Researcher: The target is a PRD domain-containing protein from Bacillaceae, possibly just one domain of it: MELQELENRLNILLEQEVIDEHAYAVTIDAYKEVINLLNIERLEQGEMLFTHLPMALTRIGNGEEVEGPDSGMMQEVKNSSNYPKAKSLLGFVERNWVKSLPQEEKDFLKLHFTNVLNINEGVK

The starting design is a 66-residue minibinder: SPEELLEKIKEIMEKAENPFKKLFKKRIYEVMEEAFKKVMAKPSPEEKEKLKKLFELILEIFEAFA

How does it sit?

Modeller: The structures and outcomes here are all computed, not measured. The binder's second helix lays Phe20, Leu23 and Phe24 on a patch around the target's Met73, Phe108 and Leu111, then runs past its Met48, Met55 and Val18. The third helix follows the target from Gln16 to Met48. This design is the current lead until another beats it.

Researcher: Take phenylalanine in place of Met32, threonine in place of Ile61 and tyrosine in place of Phe62. Met32 touches the target's Met55, Ile61 its Glu47, Met48 and Thr51, and Phe62 its Met48. Is predicted binding worse?

Modeller: Yes, worse. Phe32 adds the target's Leu13 and Val18, while Thr61 hydrogen-bonds to its Arg9 but leaves Thr51. Extra polarity beside Met48 may be unwelcome, though the swaps can't be separated.

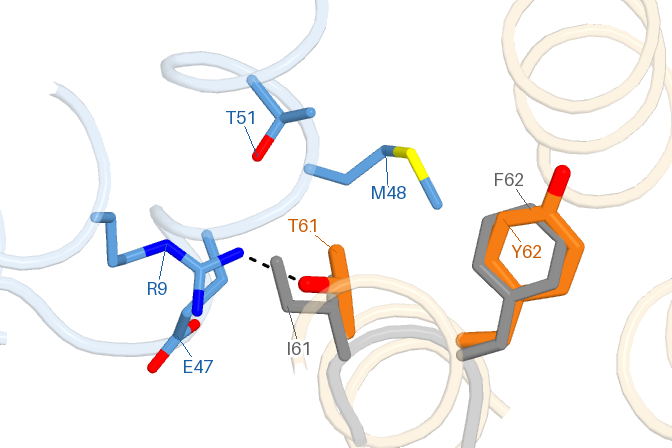
Threonine in place of Ile61 and tyrosine in place of Phe62 near the target's Arg9, Glu47, Met48 and Thr51, with old side chains gray, new ones orange and target residues blue. Here and below, any dashes link polar atoms that lie close in one sampled model; the description keeps to bonds found in a majority of the models.

Researcher: Try glutamine in place of Glu34, methionine in place of Lys38 and lysine in place of Phe62. The old residues respectively sit near the target's like-charged Glu64, graze Glu17 and cover Met48. Enhancing, neutral or detrimental?

Modeller: Strongly detrimental in the prediction, with no reliable placement on the target. A charge against greasy Met48 is one plausible cause.

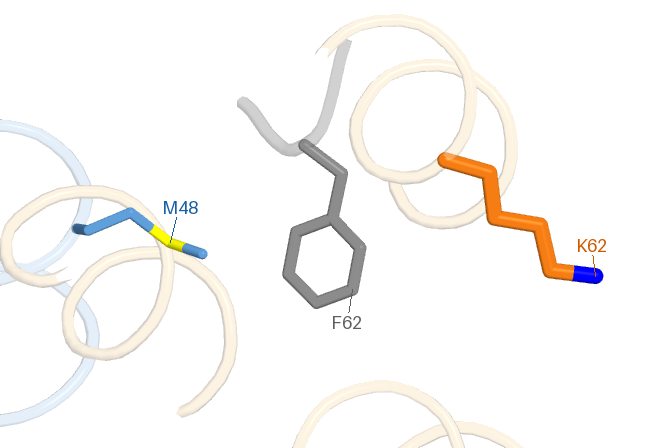
Lysine in place of Phe62, overlaid on the earlier pose beside the target's Met48.

Researcher: Consider arginine in place of Leu23, asparagine in place of Lys26 and tryptophan in place of Leu57. Leu23 touches the target's Pro69, Met73 and Phe108, Lys26 pairs with its Glu67, and Leu57 meets its Arg9 and Ile12. The effect?

Modeller: Negative, as modelled. Arg23 hydrogen-bonds to the target's Gly68 backbone but leaves Pro69 and Met73, Asn26 loses the salt bridge, and Trp57 trades Ile12 for Leu13. The lost packing and charge pairing probably outweigh the gains.

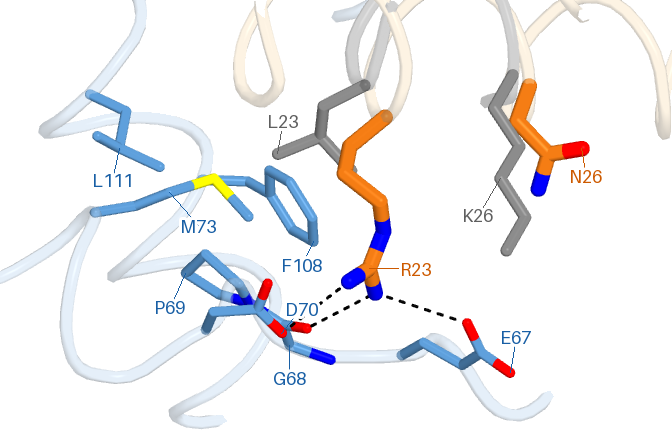
Arginine in place of Leu23 and asparagine in place of Lys26 near the target's Glu67, Gly68, Pro69, Met73 and Phe108.

Researcher: Is arginine in place of both Phe20 and Ala35 likely to harm binding? Phe20 rests on the target's Met73, Glu76 and Leu111, and Ala35 just reaches its Val18.

Modeller: No, it is predicted to help, and this becomes the current lead. Arg20 forms a salt bridge with the target's Glu76 and keeps Leu111. Arg35 pairs with its Glu17, hydrogen-bonds to Gln16 and lies against Val18. Arginine probably suits both sites because its stem covers nonpolar surface while its tip reaches an acid.

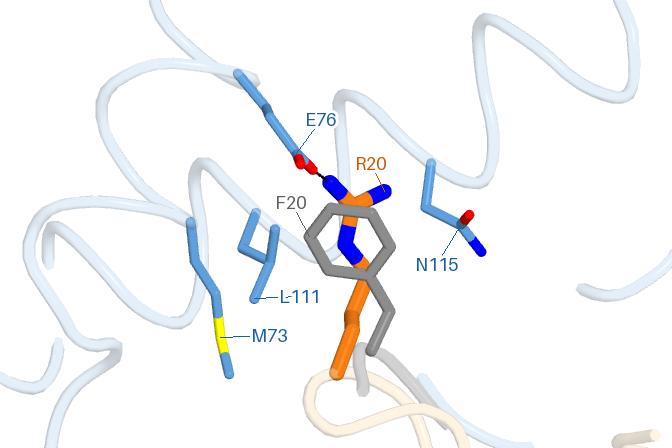
Arginine in place of Phe20 among the target's Met73, Glu76, Leu111 and Asn115.

Researcher: Suppose we introduce threonine in place of Ala16, lysine in place of Pro19 and methionine in place of Phe24. Ala16 has no lasting contact, Pro19 brushes the target's Met73, and Phe24 meets its Met48, Phe108, Leu111 and His112. What happens?

Modeller: Predicted binding improves, so these swaps join the current lead. Met24 keeps all those partners except Met48, Lys19 still brushes Met73, and Thr16 stays clear. Flexible methionine may fit more comfortably, but the contacts don't explain the gain.

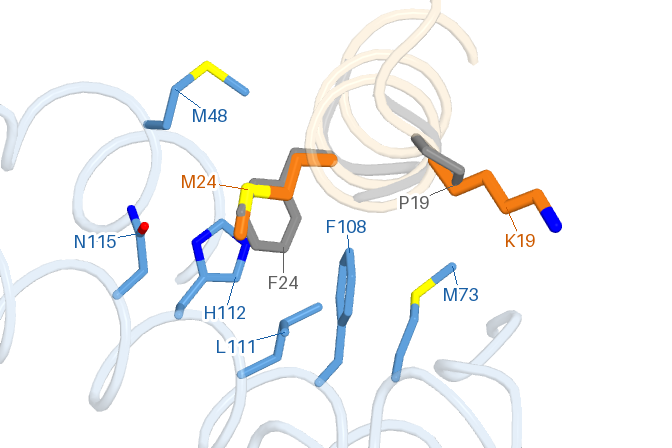
Methionine in place of Phe24 and lysine in place of Pro19 near the target's Met73, Phe108, Leu111 and His112.

Researcher: Take valine in place of Arg35, with threonine in place of both Leu54 and Phe65. Arg35 holds the target's Gln16, Glu17 and Val18, Leu54 touches its Ile12 and Gln16, and Phe65 its Met48. True or false: binding changes very little.

Modeller: False; predicted binding deteriorates sharply, and the binder sits differently. Val35 loses steady contact, Thr54 keeps only the target's Ile12, and Thr65 moves to its Thr51. Shortening side chains at both ends of this stretch likely removes its anchors.

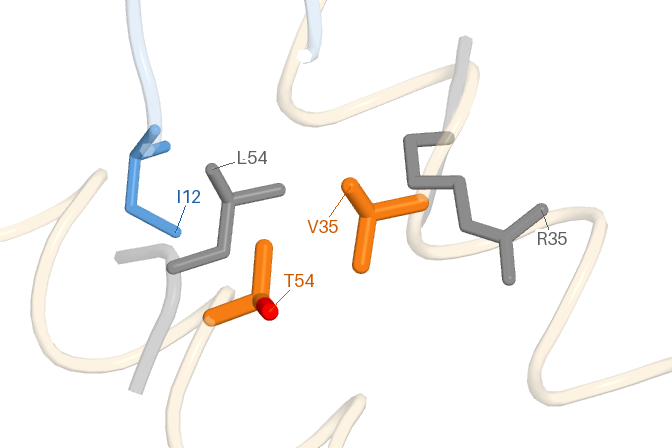
Valine in place of Arg35 and threonine in place of Leu54, with the old binder overlaid on the new pose and the target's Ile12 drawn.

Researcher: Consider tyrosine in place of Leu51, isoleucine in place of Leu54 and alanine in place of Ile61. Leu51 skims the target's Gln16, Leu54 meets its Ile12 and Gln16, and Ile61 its Glu47 and Met48. Is this worse than the current lead?

Modeller: Yes, it is predicted to be. Tyr51 has no stable partner, Ile54 trades the target's Ile12 for Val18, and Ala61 loses Met48. As with threonine there, a smaller residue at 61 may leave a gap.

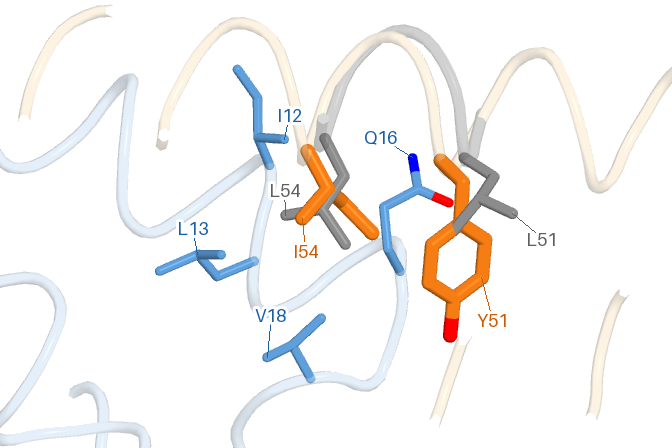
Isoleucine in place of Leu54 and tyrosine in place of Leu51 near the target's Ile12, Leu13, Gln16 and Val18.

Researcher: How would you classify tyrosine in place of Arg20, glutamine in place of Glu30 and arginine in place of Leu51? Arg20 pairs with the target's Glu76, Glu30 pairs with its Arg59, and Leu51 skims its Gln16.

Modeller: Highly detrimental to predicted affinity. Tyr20 touches the target's Leu111 and hydrogen-bonds to Asn115, Gln30 only grazes Arg59, and Arg51 still skims Gln16. Neutral groups apparently compensate poorly for the lost salt bridges.

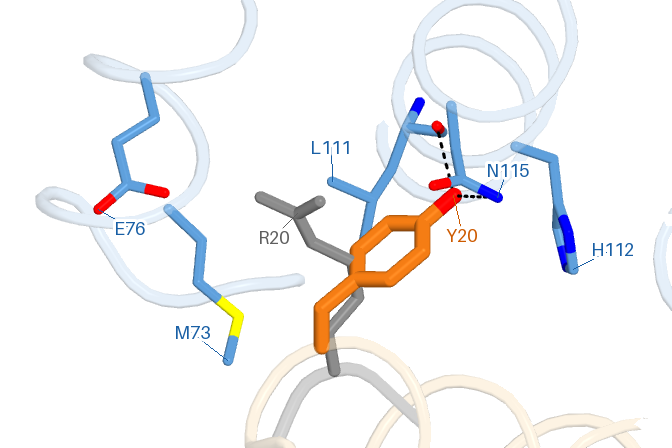
Tyrosine in place of Arg20 among the target's Met73, Glu76, Leu111 and Asn115.

Researcher: Try tyrosine in place of Arg27, glutamine in place of Met32 and arginine in place of Lys50. Arg27 touches the target's Val66 and Phe108, bonds to its Glu67 backbone and pairs with its Glu105. Met32 meets the target's Met55, and Lys50 pairs with its Glu15. In a word?

Modeller: Negative, and heavily so in the prediction, which finds no dependable arrangement. A bulky ring at 27 or a polar group against the target's Met55 could be responsible.

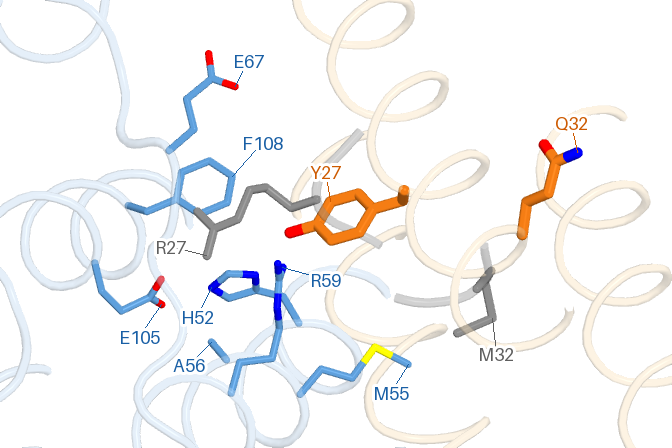
Tyrosine in place of Arg27 and glutamine in place of Met32, overlaid on the earlier pose near the target's Met55, Arg59, Glu105 and Phe108.

Researcher: Are valine in place of Lys19, threonine in place of Leu51 and glutamine in place of Leu57 likely to be harmful? Lys19 grazes the target's Met73, Leu51 grazes its Gln16, and Leu57 lies on its Arg9 and Ile12.

Modeller: Yes, the prediction suggests harm, and the pose changes. Val19 and Thr51 make no steady contact, and Gln57 keeps only Ile12. A polar amide may suit that nonpolar spot less well than leucine.

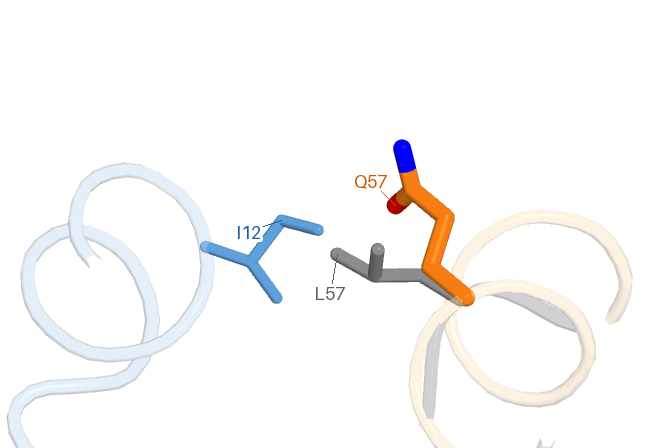
Glutamine in place of Leu57 by the target's Ile12, with the old binder overlaid on the new pose.

Researcher: Suppose we use arginine in place of Lys25, histidine in place of Glu30 and glutamate in place of Lys50. The old residues respectively brush the target's Met48, pair with Arg59 and pair with Glu15. What follows?

Modeller: Modelled binding weakens. Arg25 settles on the target's Met48, but His30 offers Arg59 only a hydrogen bond. Glu50 bonds to Gln16 through backbone while facing the like-charged Glu15. Poorer charge matching is the likely cost.

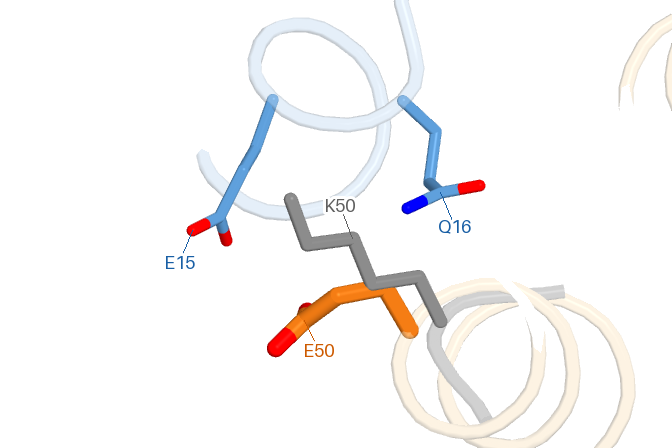
Glutamate in place of Lys50 beside the target's Glu15 and Gln16.

Researcher: Take methionine in place of Leu23, valine in place of Met32 and tyrosine in place of Glu47. Leu23 meets the target's Glu67, Met73 and Phe108, Met32 its Met55, and Glu47 barely reaches its Gln16. True or false: little changes.

Modeller: False; predicted binding improves, making this the current lead. Met23 spans the target's Gly68, Pro69, Met73 and Phe108, while Val32 only brushes Met55 and Tyr47 brushes Glu17. The binder's Lys53 also pairs with the target's Glu15. Methionine's reach may help, as may removing an acid near the target's Glu17.

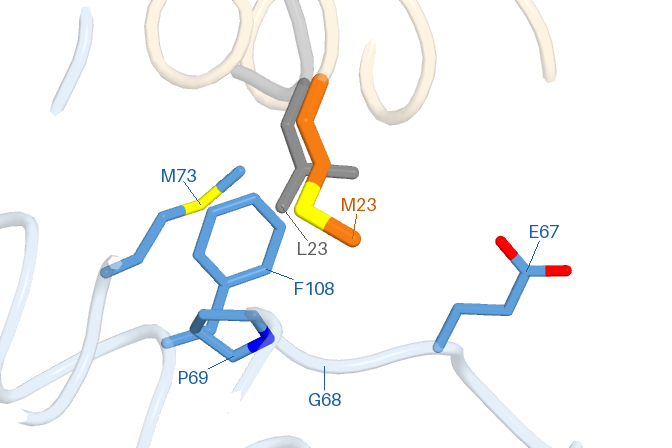
Methionine in place of Leu23 among the target's Glu67, Gly68, Pro69, Met73 and Phe108.

Researcher: Consider proline in place of Arg27, glutamine in place of Arg35 and glutamate in place of Lys42. Arg27 holds the target's Val66, Glu67, Glu105 and Phe108, Arg35 holds its Gln16, Glu17 and Val18, and Lys42 has no steady partner. Is that worse?

Modeller: Yes, far worse as predicted, with no trustworthy pose. Every swap removes a positive charge, which probably matters against this acidic surface.

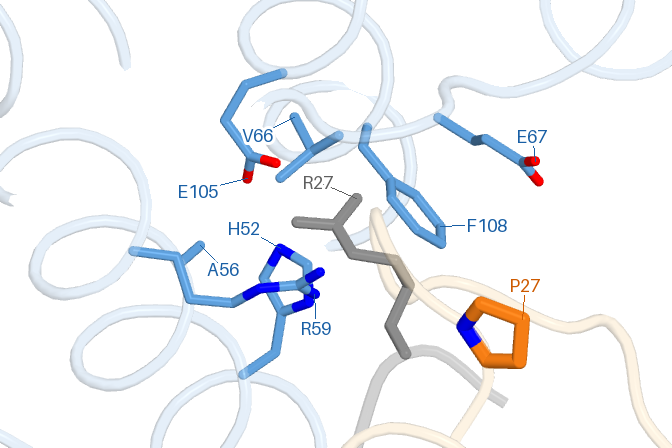
Proline in place of Arg27, overlaid on the earlier pose near the target's His52, Val66, Glu105 and Phe108.

Researcher: Take proline in place of Arg27 and glutamate in place of Lys42 again, now with lysine in place of Glu34, which has no steady contact. Enhancing, neutral or detrimental?

Modeller: Predicted to be about neutral, so the current lead stays. Pro27 nestles against the target's His52, Val66 and Phe108, and Lys34 pairs with its Glu64. Arg27 therefore seems replaceable. The previous design's collapse may reflect losing Arg35, or Lys34 may be compensating here.

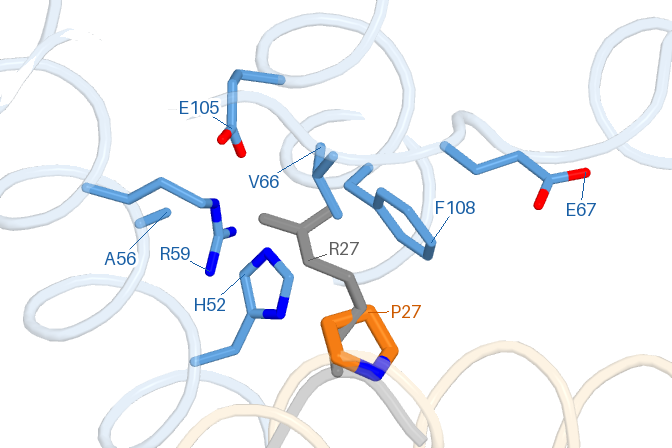
Proline in place of Arg27 among the target's His52, Val66, Glu105 and Phe108.

Researcher: What is the effect, of asparagine in place of Lys21 and lysine in place of Ala64? Neither old residue steadily touches the target.

Modeller: Negative for computed binding. Asn21 reaches the target's Met48 and Lys64 pairs with its Glu47, but the binder's Arg20 and Lys26 lose their salt bridges. The new contacts may pull it away from better ones.

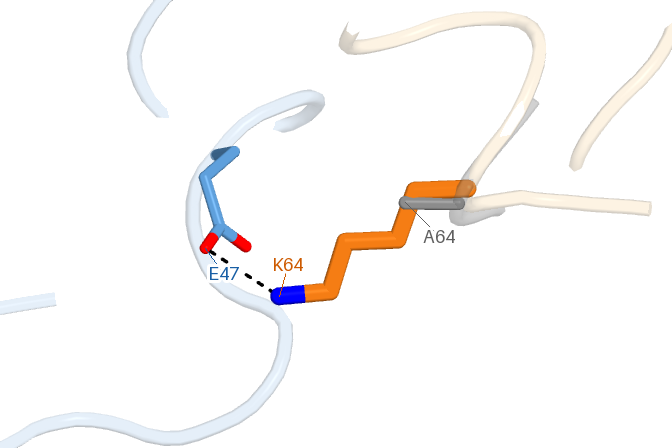
Lysine in place of Ala64 beside the target's Glu47.

Researcher: Is it likely harmful to put isoleucine in place of both Met23 and Leu54, with arginine in place of Phe65? Met23 spans the target's Gly68, Pro69, Met73 and Phe108, Leu54 touches its Gln16 and Val18, and Phe65 its Met48.

Modeller: Yes, the predicted loss is large. Ile23 gives up Gly68 and Pro69, Ile54 keeps the same partners, and Arg65 leaves Met48, merely grazing the target's Gln45. Reduced nonpolar packing at 23 and 65 is a likely explanation.

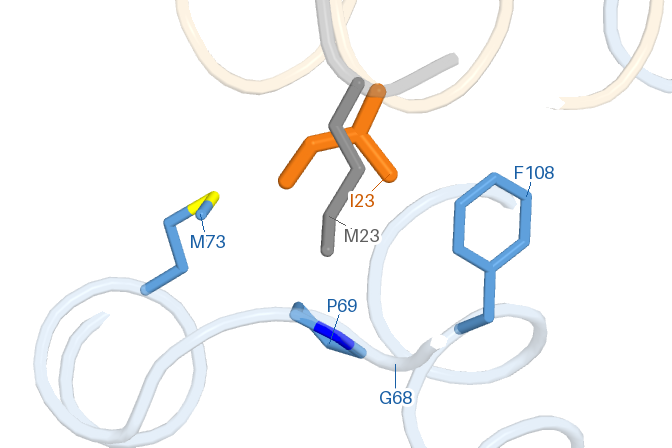
Isoleucine in place of Met23 near the target's Gly68, Pro69, Met73 and Phe108.

Researcher: Which design comes out best overall?

Modeller: The one carrying Thr16, Lys19, Arg20, Met23, Met24, Val32, Arg35 and Tyr47. It is predicted to bind far better than the start, with a confidently modelled interface: SPEELLEKIKEIMEKTENKRKKMMKKRIYEVVEERFKKVMAKPSPEYKEKLKKLFELILEIFEAFA

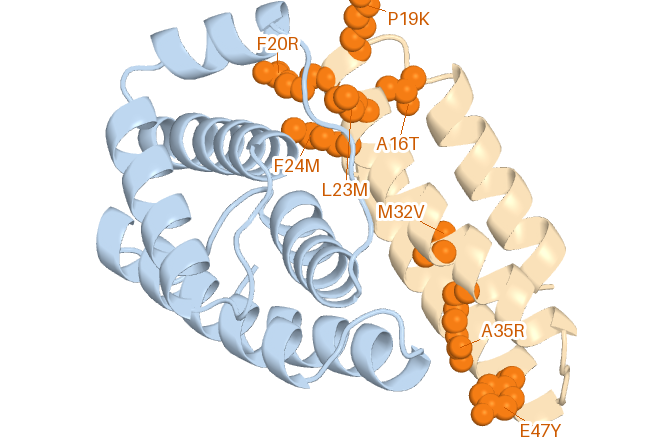
The whole final complex, with the target pale blue, the binder pale orange and side chains that differ from the start as orange spheres.

Researcher: What does this target want from a binder?

Modeller: The predictions favor nonpolar packing edged by matched charges, though swaps came in groups and individual credit is inferred. Flexible methionines at binder positions 23 and 24 suit the patch around the target's Phe108. Ile28 and Val31 cover its Met55, leucines at 54 and 57 follow its Arg9 to Val18 stretch, and Ile61, Phe62 and Phe65 cover its Met48.

Around that core, they favor arginines at 20 and 35 for the target's Glu76 and Glu17, lysines at 26 and 53 for its Glu67 and Glu15, and glutamate at 30 for its Arg59. Position 27 can hold arginine or, in one combination, proline. They disfavor small or polar replacements around the target's Met48, an acid facing its Glu15, losing Arg35, and new edge contacts that come at the expense of established ones.